# Side-chain chemistry at a nanobody interface with a crAss001_48 related protein

A surface that mixes charged and apolar groups poses a difficult chemical problem: a binder must cover the hydrocarbon without stripping water from charges that it cannot pair. The crAss001_48 related protein from Limosilactobacillus offered such a surface to a 124-residue nanobody. Binding was never measured, and all structures and outcomes described here were computed predictions.

Target sequence, possibly one domain of the protein: MSNKELLDKIMVEKADLDSKLGRLEKFIRSSKFYDLLLQHRHVLLEQYKAMGSYSVALLERIILVRQEMGVFGNEDNRPSEYVSNTEEK

Starting nanobody: QVQLQESGGGLVQAGGSLRLSCTVSGRTEDVFVMGWFRQAAGKGREFVAAMFWLGGNAYHTDSVKGRFTISKDSAKNTMYLQMNSLKPEDTAVYYCAHKDDGTVNFRLVDYDNWGQGTQVTVSS

The two are predicted to dock like this:
């Protein structure tokens, strides 16, 4: 698998994960979450934390693969597709 | 409406430390991701660090990794940026920002609201 193919796959995986993570976070913050039994709330919070850790790891993998491809060839070490753009002010 | 207020900036010698605070008020239930950005004079605003507010998972940009640590105190609705081993190139106005949507990453364009900024100046 080429670095470009690998990068594309990781980016798709991260986008999908982040979409699920956001929906889970909205549920956890809702009043319906507290309708669940305590055991279920506990495990969902653990799941949410694990998904967050996974999202950060995928971001770091994206950064590394892009660096190997030379896509961050100057001062931009951030993952360009998930990294903050310069904001004008 | 989420309101953000930074504090803790100042003048410090290279190698020193500062801790920035960002107090969050208003509709705090709308805060899913919090971030720190900085803007040096004559430059664009750049990402420093961010965290998922509920779970606490964090990412730091490479230039600050190991020196800066983002953290929070949920009881006080306050985010922190502990800055150690400061260098003159860390001199900037530091901003906190939030996202009301956890479905997007730590991209600059996705932040919904910003503080007014606090100046950090690192001298030799």
């Amino acid at each position: 698998m080429s670095n470009k193919e690998l990068l594309d796959k990781i980016m798709v995986e991260k986008a999908d994960l982040d979409s699920k993570l956001g929906r889970l976070e909205k549920f956890i913050r809702s009043s319906k979450f507290y309708d669940l039994l305590l055991q279920h709330r506990h495990v969902l919070l653990e799941q949410y934390k694990a998904m967050g850790s996974y999202s950060v790891a995928l971001l770091e993998r994206i950064i590394l693969v892009r660096q190997e491809m030379g896509v961050f060839g100057n001062e931009d070490n951030r993952p360009s597709e998930y990294v903050s753009n310069t904001e004008e002010k | 409406q989420v309101q953000l207020q930074e504090s803790g900036g100042g003048l410090v010698q290279a190698g020193g430390s500062l801790r920035l605070s960002c107090t969050v008020s208003g509709r705090t239930e709308d805060v899913f991701v919090m971030g720190w950005f900085r803007q040096a004079a004559g430059k664009g605003r750049e990402f420093v660090a961010a965290m998922f507010w509920l779970g606490g998972n964090a990412y730091h940009t490479d230039s600050v990794k190991g020196r800066f640590t983002i953290s929070k105190d949920s009881a006080k609705n306050t985010m922190y940026l502990q800055m150690n081993s400061l260098k003159p190139e860390d001199t900037a106005v530091y901003y906190c920002a939030h996202k009301d949507d956890g479905t997007v990453n730590f991209r600059l364009v996705d932040y919904d609201n910003w503080g007014q900024g606090t100046q950090v100046t690192v001298s030799s």

Numbering runs sequentially along each chain and follows no antibody scheme. Each mutant was made from, and compared with, the working design, meaning the best obtained up to that point.

## 1. Phe32Lys

Phe32 in the binder's CDR1 lay against target Glu25, Lys26 and Arg29. The binding prediction for Phe32Lys was essentially no change, and the starting design was retained. Lysine still touched Glu25 but approached the like charge of Arg29, so attraction and repulsion may have cancelled.

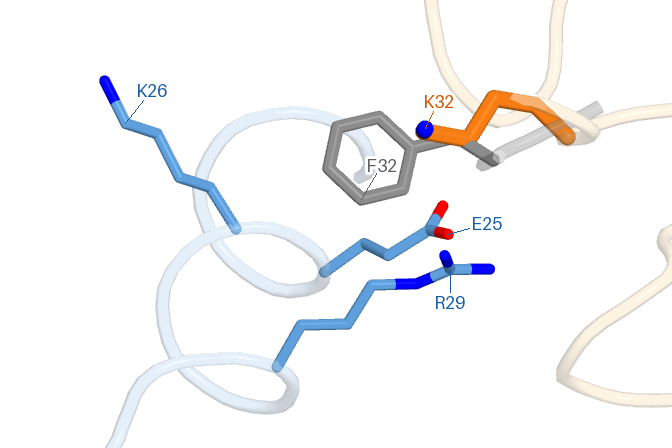
Phe32Lys is shown with the old side chain in gray, the new in orange, and target Glu25, Lys26 and Arg29 in blue. Only one of the repeated predictions is pictured each time, with dashes for its possible hydrogen bonds; only those that persist from model to model count as bonds in the text.

## 2. Arg107Ala

Arg107Ala truncated a CDR3 side chain that rested on target Tyr82. Calculations indicated that it was neutral toward complex formation, and it was not kept. Alanine made no steady contact in the shifted pose, suggesting that the arginine had contributed little.

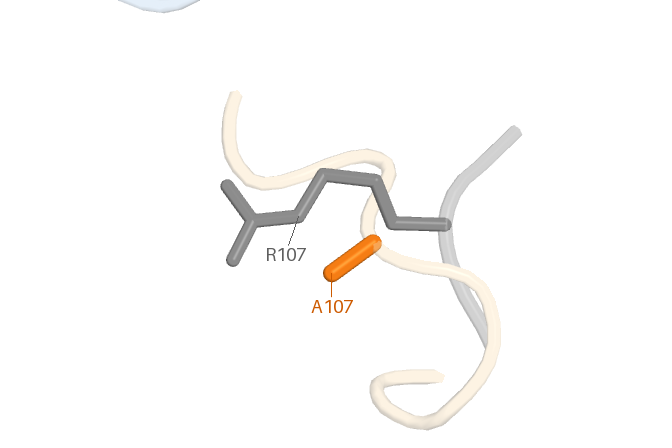
Arg107Ala is shown with the old binder superimposed on the new pose and no target residue near enough to draw.

## 3. Phe52Val and Leu108Phe

Phe52Val shortened a CDR2 residue touching target Leu21 and Gly52, while Leu108Phe enlarged a CDR3 residue touching target Glu87. When both were made, predicted binding went down, and the pair was discarded. The complex could not be modelled reliably, so neither substitution could be singled out.

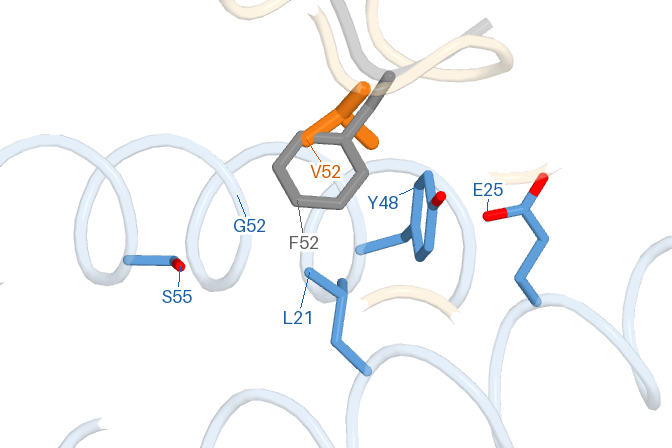
Phe52Val is shown with target Leu21, Glu25, Tyr48, Gly52 and Ser55.

## 4. Phe52Leu and Thr103Ser

Phe52Leu replaced the same ring over target Leu21 and Gly52, and Thr103Ser removed a methyl group from a CDR3 residue that grazed target Asp18. The predicted effect on binding was a large gain, and this mutant became the working design.

Leucine kept both of the ring's partners and serine settled against Asp18, although binder Lys65 lost its salt bridge to target Glu60. The smaller side chains may have let the loops sit more comfortably on the helices, but this mutant alone could not apportion the credit.

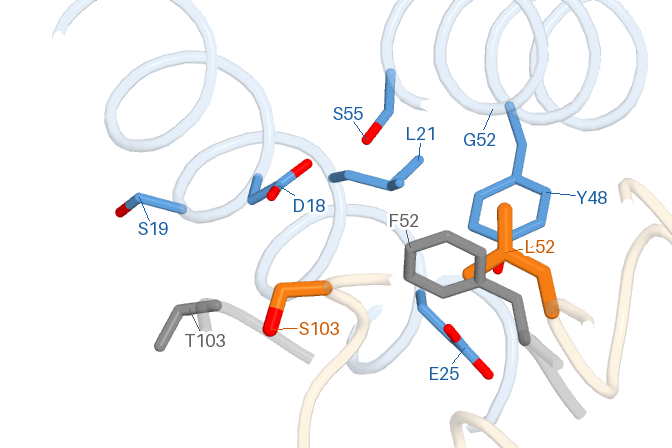
Phe52Leu and Thr103Ser are shown with target residues including Asp18, Leu21, Tyr48 and Gly52.

## 5. Gly102Leu

Gly102Leu added a side chain where CDR3 had only brushed target Asp18 and Leu21. Calculations indicated that it disfavored complex formation, so glycine stayed. The leucine reached target Leu21, Gly22 and Glu25, but binder Leu52 lost Leu21 and binder Ser103 lost Asp18. In this setting, the new packing apparently failed to repay what it displaced.

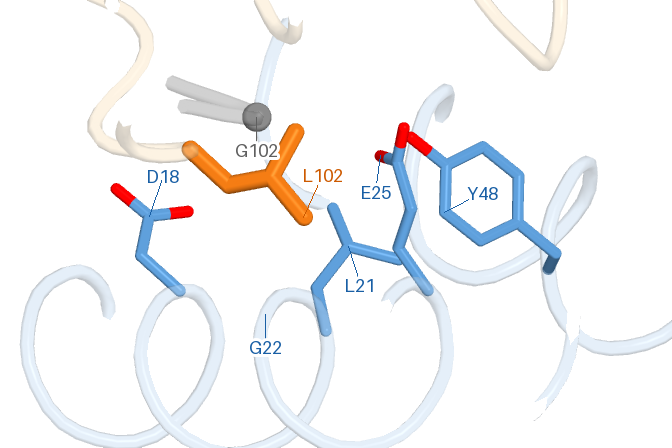
Gly102Leu is shown with target Asp18, Leu21, Gly22, Glu25 and Tyr48.

## 6. Asn57Tyr

Asn57 in CDR2 lay over target Gly52 and hydrogen-bonded to target Ser53 and the backbone of Lys49. With Asn57Tyr, predicted binding fell sharply, and the mutant was rejected. No dependable pose emerged, but a bulky phenol plausibly could not reproduce the bonds of a compact amide held close to a helix.

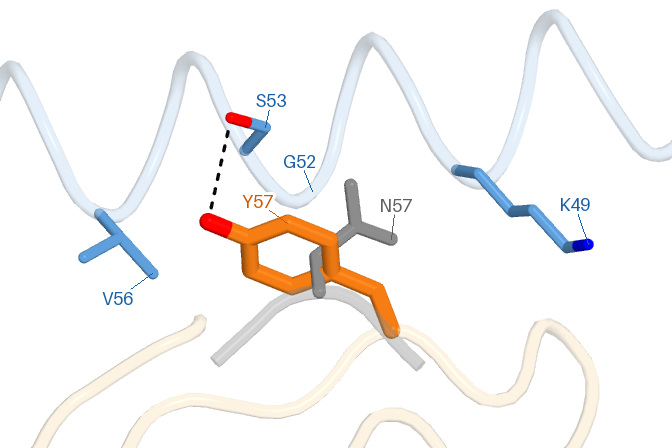
Asn57Tyr is shown with target Lys49, Gly52, Ser53 and Val56.

## 7. Val104Phe

Val104 in CDR3 made a backbone hydrogen bond to target Lys14. The binding prediction for Val104Phe was no appreciable change, and valine was retained. Phenylalanine kept that bond, added another to target Asp18 and touched target Val56. Binder Ser103 meanwhile left Asp18, which may have offset these additions.

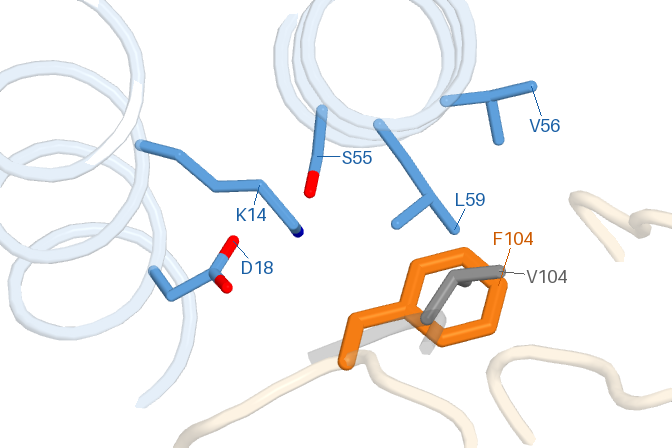
Val104Phe is shown with target Lys14, Asp18, Ser55, Val56 and Leu59.

## 8. Asn57Asp and Phe106Met

Asn57Asp put a charge on the residue bonded to target Lys49 and Ser53, and Phe106Met removed a CDR3 ring from target Leu59 and Ile63. In the calculations the pair disfavored complex formation, and it was dropped.

Aspartate kept the Ser53 bond and formed a salt bridge with Lys49, but no longer bonded to its backbone. Methionine retained only Ile63. The cost could have come from losing either the amide's hydrogen-bond donor or the ring's cover of Leu59.

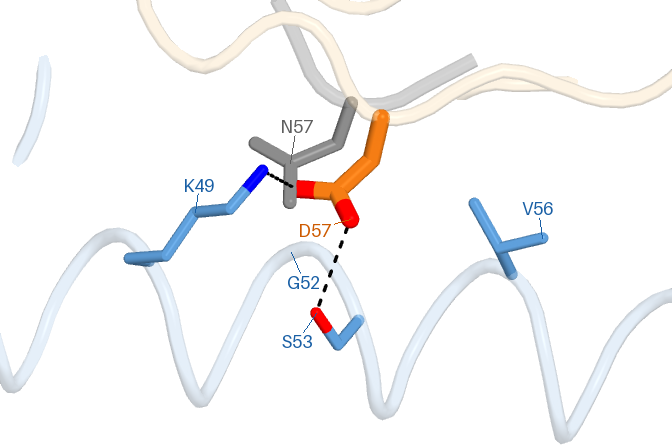
Asn57Asp is shown with target Lys49, Gly52, Ser53 and Val56.

## 9. Arg107Lys

Arg107Lys preserved the charge of a CDR3 residue that now only skimmed target Ser84. When it was made, predicted binding stayed about level, and arginine remained. Lysine made only glancing contact with target Met11, consistent with the tolerance seen for alanine.

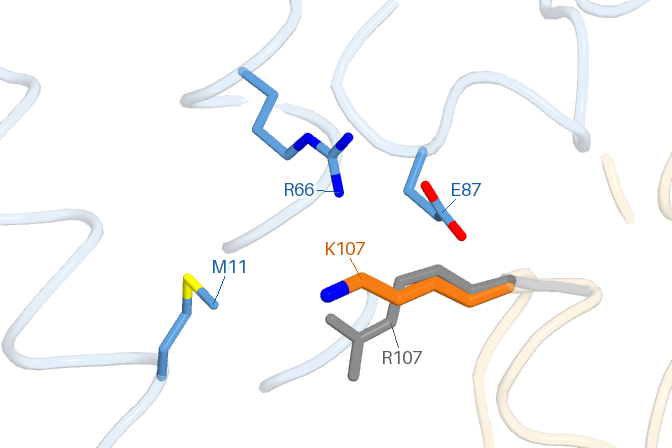
Arg107Lys is shown with target Met11, Arg66 and Glu87, the old binder superimposed on the new pose.

## 10. Leu54Phe

Leu54 in CDR2 nestled among target Glu25, Ile28 and Tyr48. The binding prediction for Leu54Phe was a loss, so leucine was kept. The ring held those partners and added target Arg29 and Leu45, but binder Glu29 lost its backbone hydrogen bond to Arg29. The extra bulk may have pushed the neighboring CDR1 out of place.

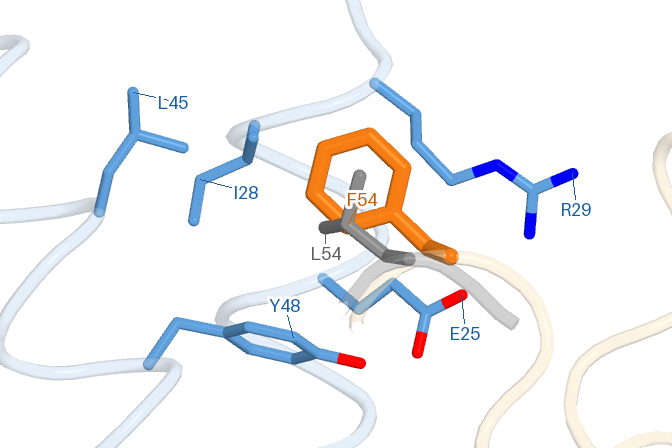
Leu54Phe is shown with target Glu25, Ile28, Arg29, Leu45 and Tyr48.

## 11. Leu52Phe

Leu52Phe restored the original CDR2 ring over target Leu21 and Gly52 while leaving binder Ser103 in place. Calculations indicated that it disfavored complex formation, and it was not adopted.

The ring also reached target Ser55, but binder Asn57 lost its bond to the backbone of target Lys49. This reversion isolated a benefit of leucine, perhaps a closer seating of CDR2. The salt bridge from binder Lys65 to target Glu60 returned, as it had in mutants 5 and 7, again without an overall gain.

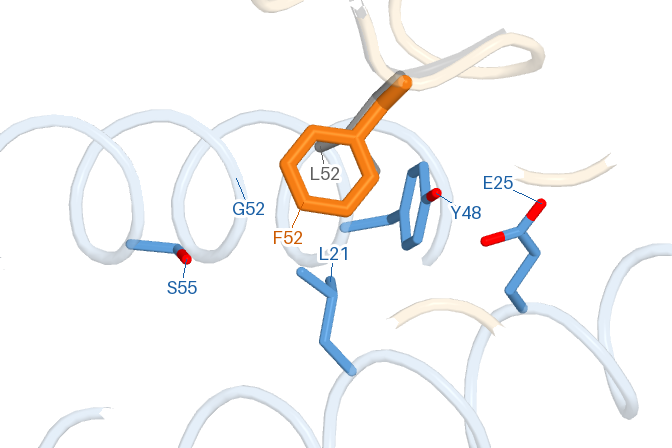
Leu52Phe is shown with target Leu21, Glu25, Tyr48, Gly52 and Ser55.

## 12. Tyr59Trp

Tyr59 in CDR2 lay along target Val56, Leu59, Glu60 and Ile63. With Tyr59Trp, predicted binding went up, and the substitution entered the working design.

In a shifted pose, the indole covered target Gly52, Ser53 and Val56 and reached Pro79 in the target's C-terminal tail. Binder Leu52 gained target Tyr48, while binder Val104 gained target Ser55 and a backbone hydrogen bond to Asp18. The broad ring probably suited the shallow surface left by small helix residues.

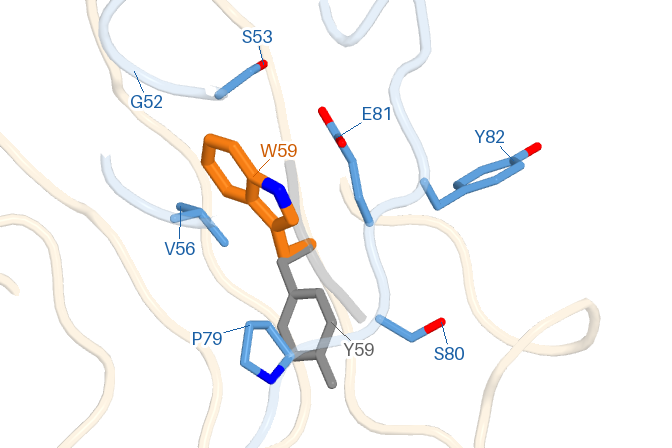
Tyr59Trp is shown with target residues including Gly52, Ser53, Val56 and Pro79, the old binder superimposed on the new pose.

## 13. Asp100Ser

Asp100 in CDR3 had no persistent contact with the target. The binding prediction for Asp100Ser was a gain, and it was carried forward. Serine likewise had no steady partner, although binder His60 acquired a backbone hydrogen bond to target Ser80. Local contacts did not explain the result; an effect on loop shape or overall charge was possible.

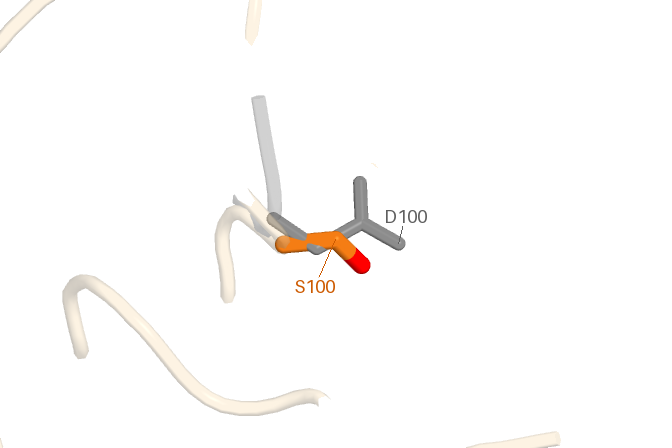
Asp100Ser is shown with no target residue near enough to draw.

## 14. Phe32Tyr and Phe106Trp

Phe32Tyr added a hydroxyl to the CDR1 ring, now on target Leu21 and Glu25. Phe106Trp enlarged the CDR3 residue that touched target Val56, Leu59 and Pro79 and made a backbone hydrogen bond to Asn77. Calculations indicated that the pair disfavored complex formation, and both phenylalanines stayed.

Tyrosine exchanged Leu21 for target Lys26. Tryptophan kept Leu59 but moved to target Ile62, Ile63 and Arg66, and binder Arg19 lost its salt bridge to target Glu88. A loosened hold on the tail was a plausible cause, though the substitutions were not tested separately.

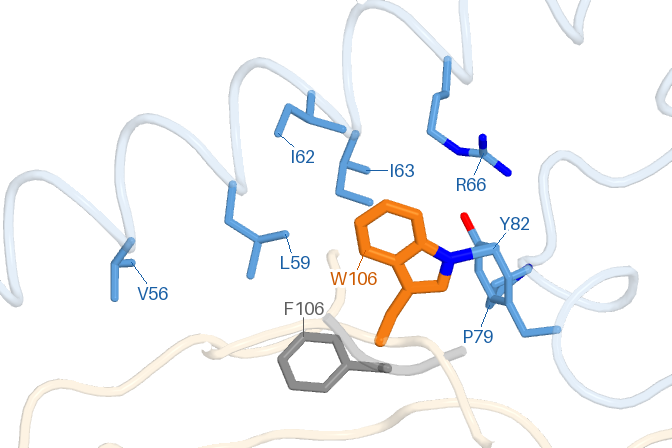
Phe106Trp is shown with target residues including Val56, Leu59, Ile62, Ile63, Arg66 and Pro79.

## 15. Gly55Arg and Ala58Phe

In CDR2, Gly55 lightly touched target Tyr48 and Lys49, and Ala58 paired its backbone with that of target Val83. When Gly55Arg and Ala58Phe were made together, predicted binding dropped steeply, and neither was kept. No reliable pose was available to interpret. Arginine might have been crowded or repelled beside Lys49, or phenylalanine might have obstructed the backbone pairing.

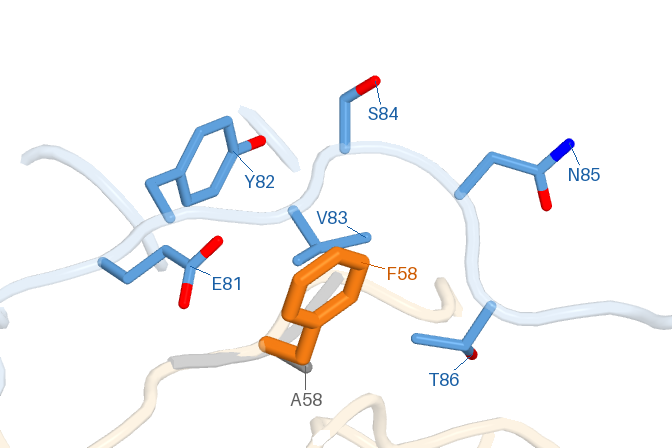
Ala58Phe is shown with target Glu81 through Thr86, the mutant superimposed on the earlier pose.

## 16. Gly102Phe and Val104Ile

In CDR3, Gly102 scarcely reached target Asp18, while Val104 touched target Ser55 and made backbone hydrogen bonds to Lys14 and Asp18. The binding prediction for Gly102Phe with Val104Ile was a gain, and this mutant became the working design.

Phenylalanine spread across target Gly22, Glu25 and Lys26. Isoleucine preserved both backbone bonds and met target Leu21 and Gly52, the latter vacated by binder Leu52. Unlike the earlier leucine at position 102, the ring did not occupy Leu21, so the two side chains may have covered complementary patches. Their separate contributions remained unresolved.

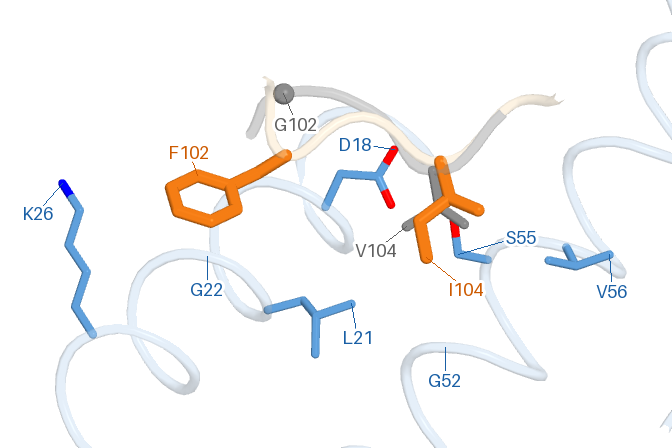
Gly102Phe and Val104Ile are shown with target residues including Asp18, Leu21, Gly22, Lys26 and Gly52.

## 17. Asn105Phe and Phe106His

Asn105Phe enlarged a CDR3 residue at the edge of target Leu59, and Phe106His put a polar ring in place of the one on target Val56, Leu59 and Pro79. Calculations indicated that the pair strongly disfavored complex formation, and it was rejected.

Binder Phe105 took over Val56 and Leu59, leaving histidine with only target Ile63. The backbone bonds from binder position 106 to target Asn77 and from binder Gly56 to target Thr86 disappeared. Covering the helix from a neighboring position apparently could not compensate for lost tail contacts.

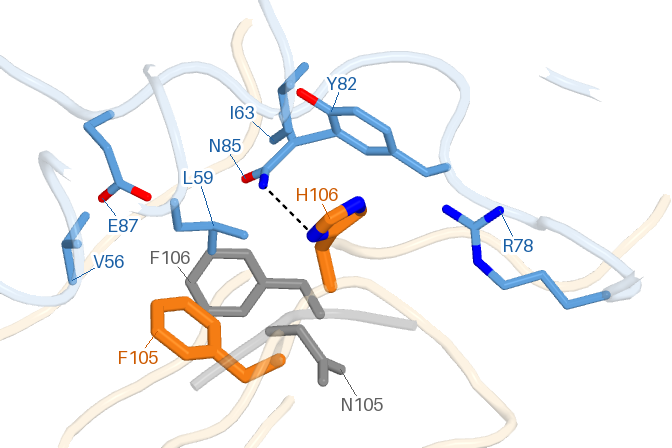
Asn105Phe and Phe106His are shown with target residues including Val56, Leu59 and Ile63, the old binder superimposed on the new pose.

## 18. Leu54Asn and Phe102Lys

Leu54Asn altered the CDR2 contact with target Glu25, Ile28 and Tyr48, and Phe102Lys the CDR3 contact with target Gly22, Glu25 and Lys26. With both in place, predicted binding fell markedly, and the working design was unchanged. The binder could not be placed with confidence. Losing two apolar side chains was a likely cause, since even glutamate and lysine offer hydrocarbon stems for packing.

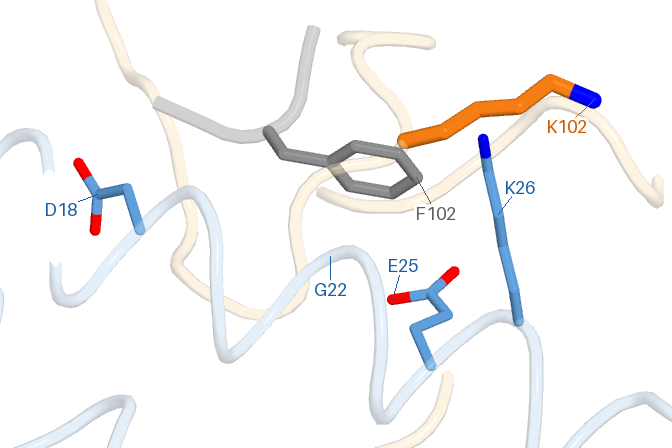
Phe102Lys is shown with target Asp18, Gly22, Glu25 and Lys26, the mutant superimposed on the earlier pose.

## 19. Gly55Ala

Gly55Ala added one methyl group where CDR2 passed close to target Tyr48 and Lys49. The predicted effect on binding was a loss, and glycine was retained. Alanine pressed against both residues, but binder Asn57 left target Ser84 and binder Gly66 lost its backbone hydrogen bond to target Glu81. The loop may have needed glycine's small size or conformational freedom.

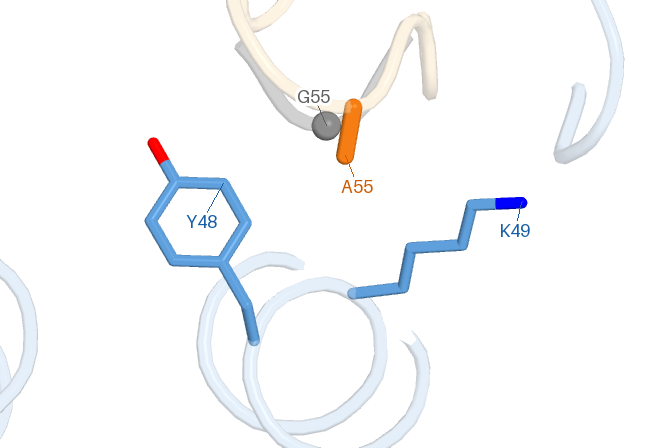
Gly55Ala is shown with target Tyr48 and Lys49.

## The final design and the preferences of the target

The best design was mutant 16, which carried Phe52Leu, Tyr59Trp, Asp100Ser, Gly102Phe, Thr103Ser and Val104Ile. Its predicted binding was far better than that of the starting nanobody, and its interface was modelled with confidence.

Final nanobody: QVQLQESGGGLVQAGGSLRLSCTVSGRTEDVFVMGWFRQAAGKGREFVAAMLWLGGNAWHTDSVKGRFTISKDSAKNTMYLQMNSLKPEDTAVYYCAHKSDFSINFRLVDYDNWGQGTQVTVSS

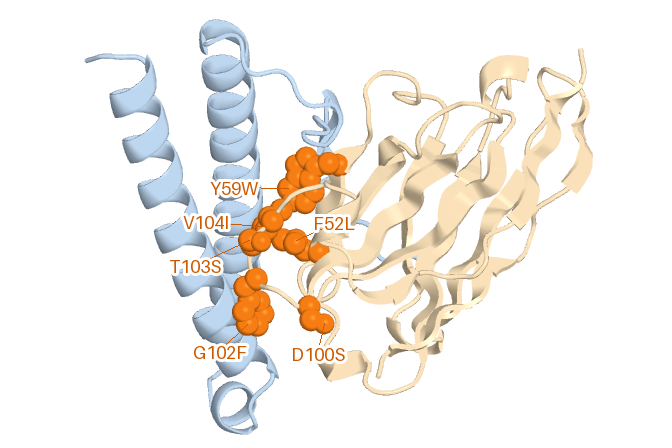
The whole final complex is shown with the target in pale blue, the binder in pale orange and the substituted side chains as orange spheres.

The predictions favored apolar side chains of well-matched size over the target's helices. Leucine suited binder positions 52 and 54 beside target Tyr48. Binder Trp59 and Phe106 each bridged target Val56 and Pro79, while binder Phe32, together with the jointly introduced Phe102 and Ile104, covered the region around target Leu21 and Glu25. Elsewhere in the binder, small residues were preferred: glycine at 55, a hydrogen-bonding asparagine at 57 and serine at 100. Position 107 tolerated both replacements tried.

The predictions also favored a polar grip on the target's tail. Binder Gly56, Ala58, His60 and Lys72 made backbone-to-backbone bonds along target Ser80 to Glu88, and framework Arg19 formed a salt bridge with Glu88. The changes to avoid, on this computed evidence, were added bulk at binder positions 54, 55 and 57, a return to phenylalanine at 52, and the paired substitutions that replaced Phe106 or made positions 54 and 102 polar. New local contacts often brought no predicted gain when they displaced existing ones.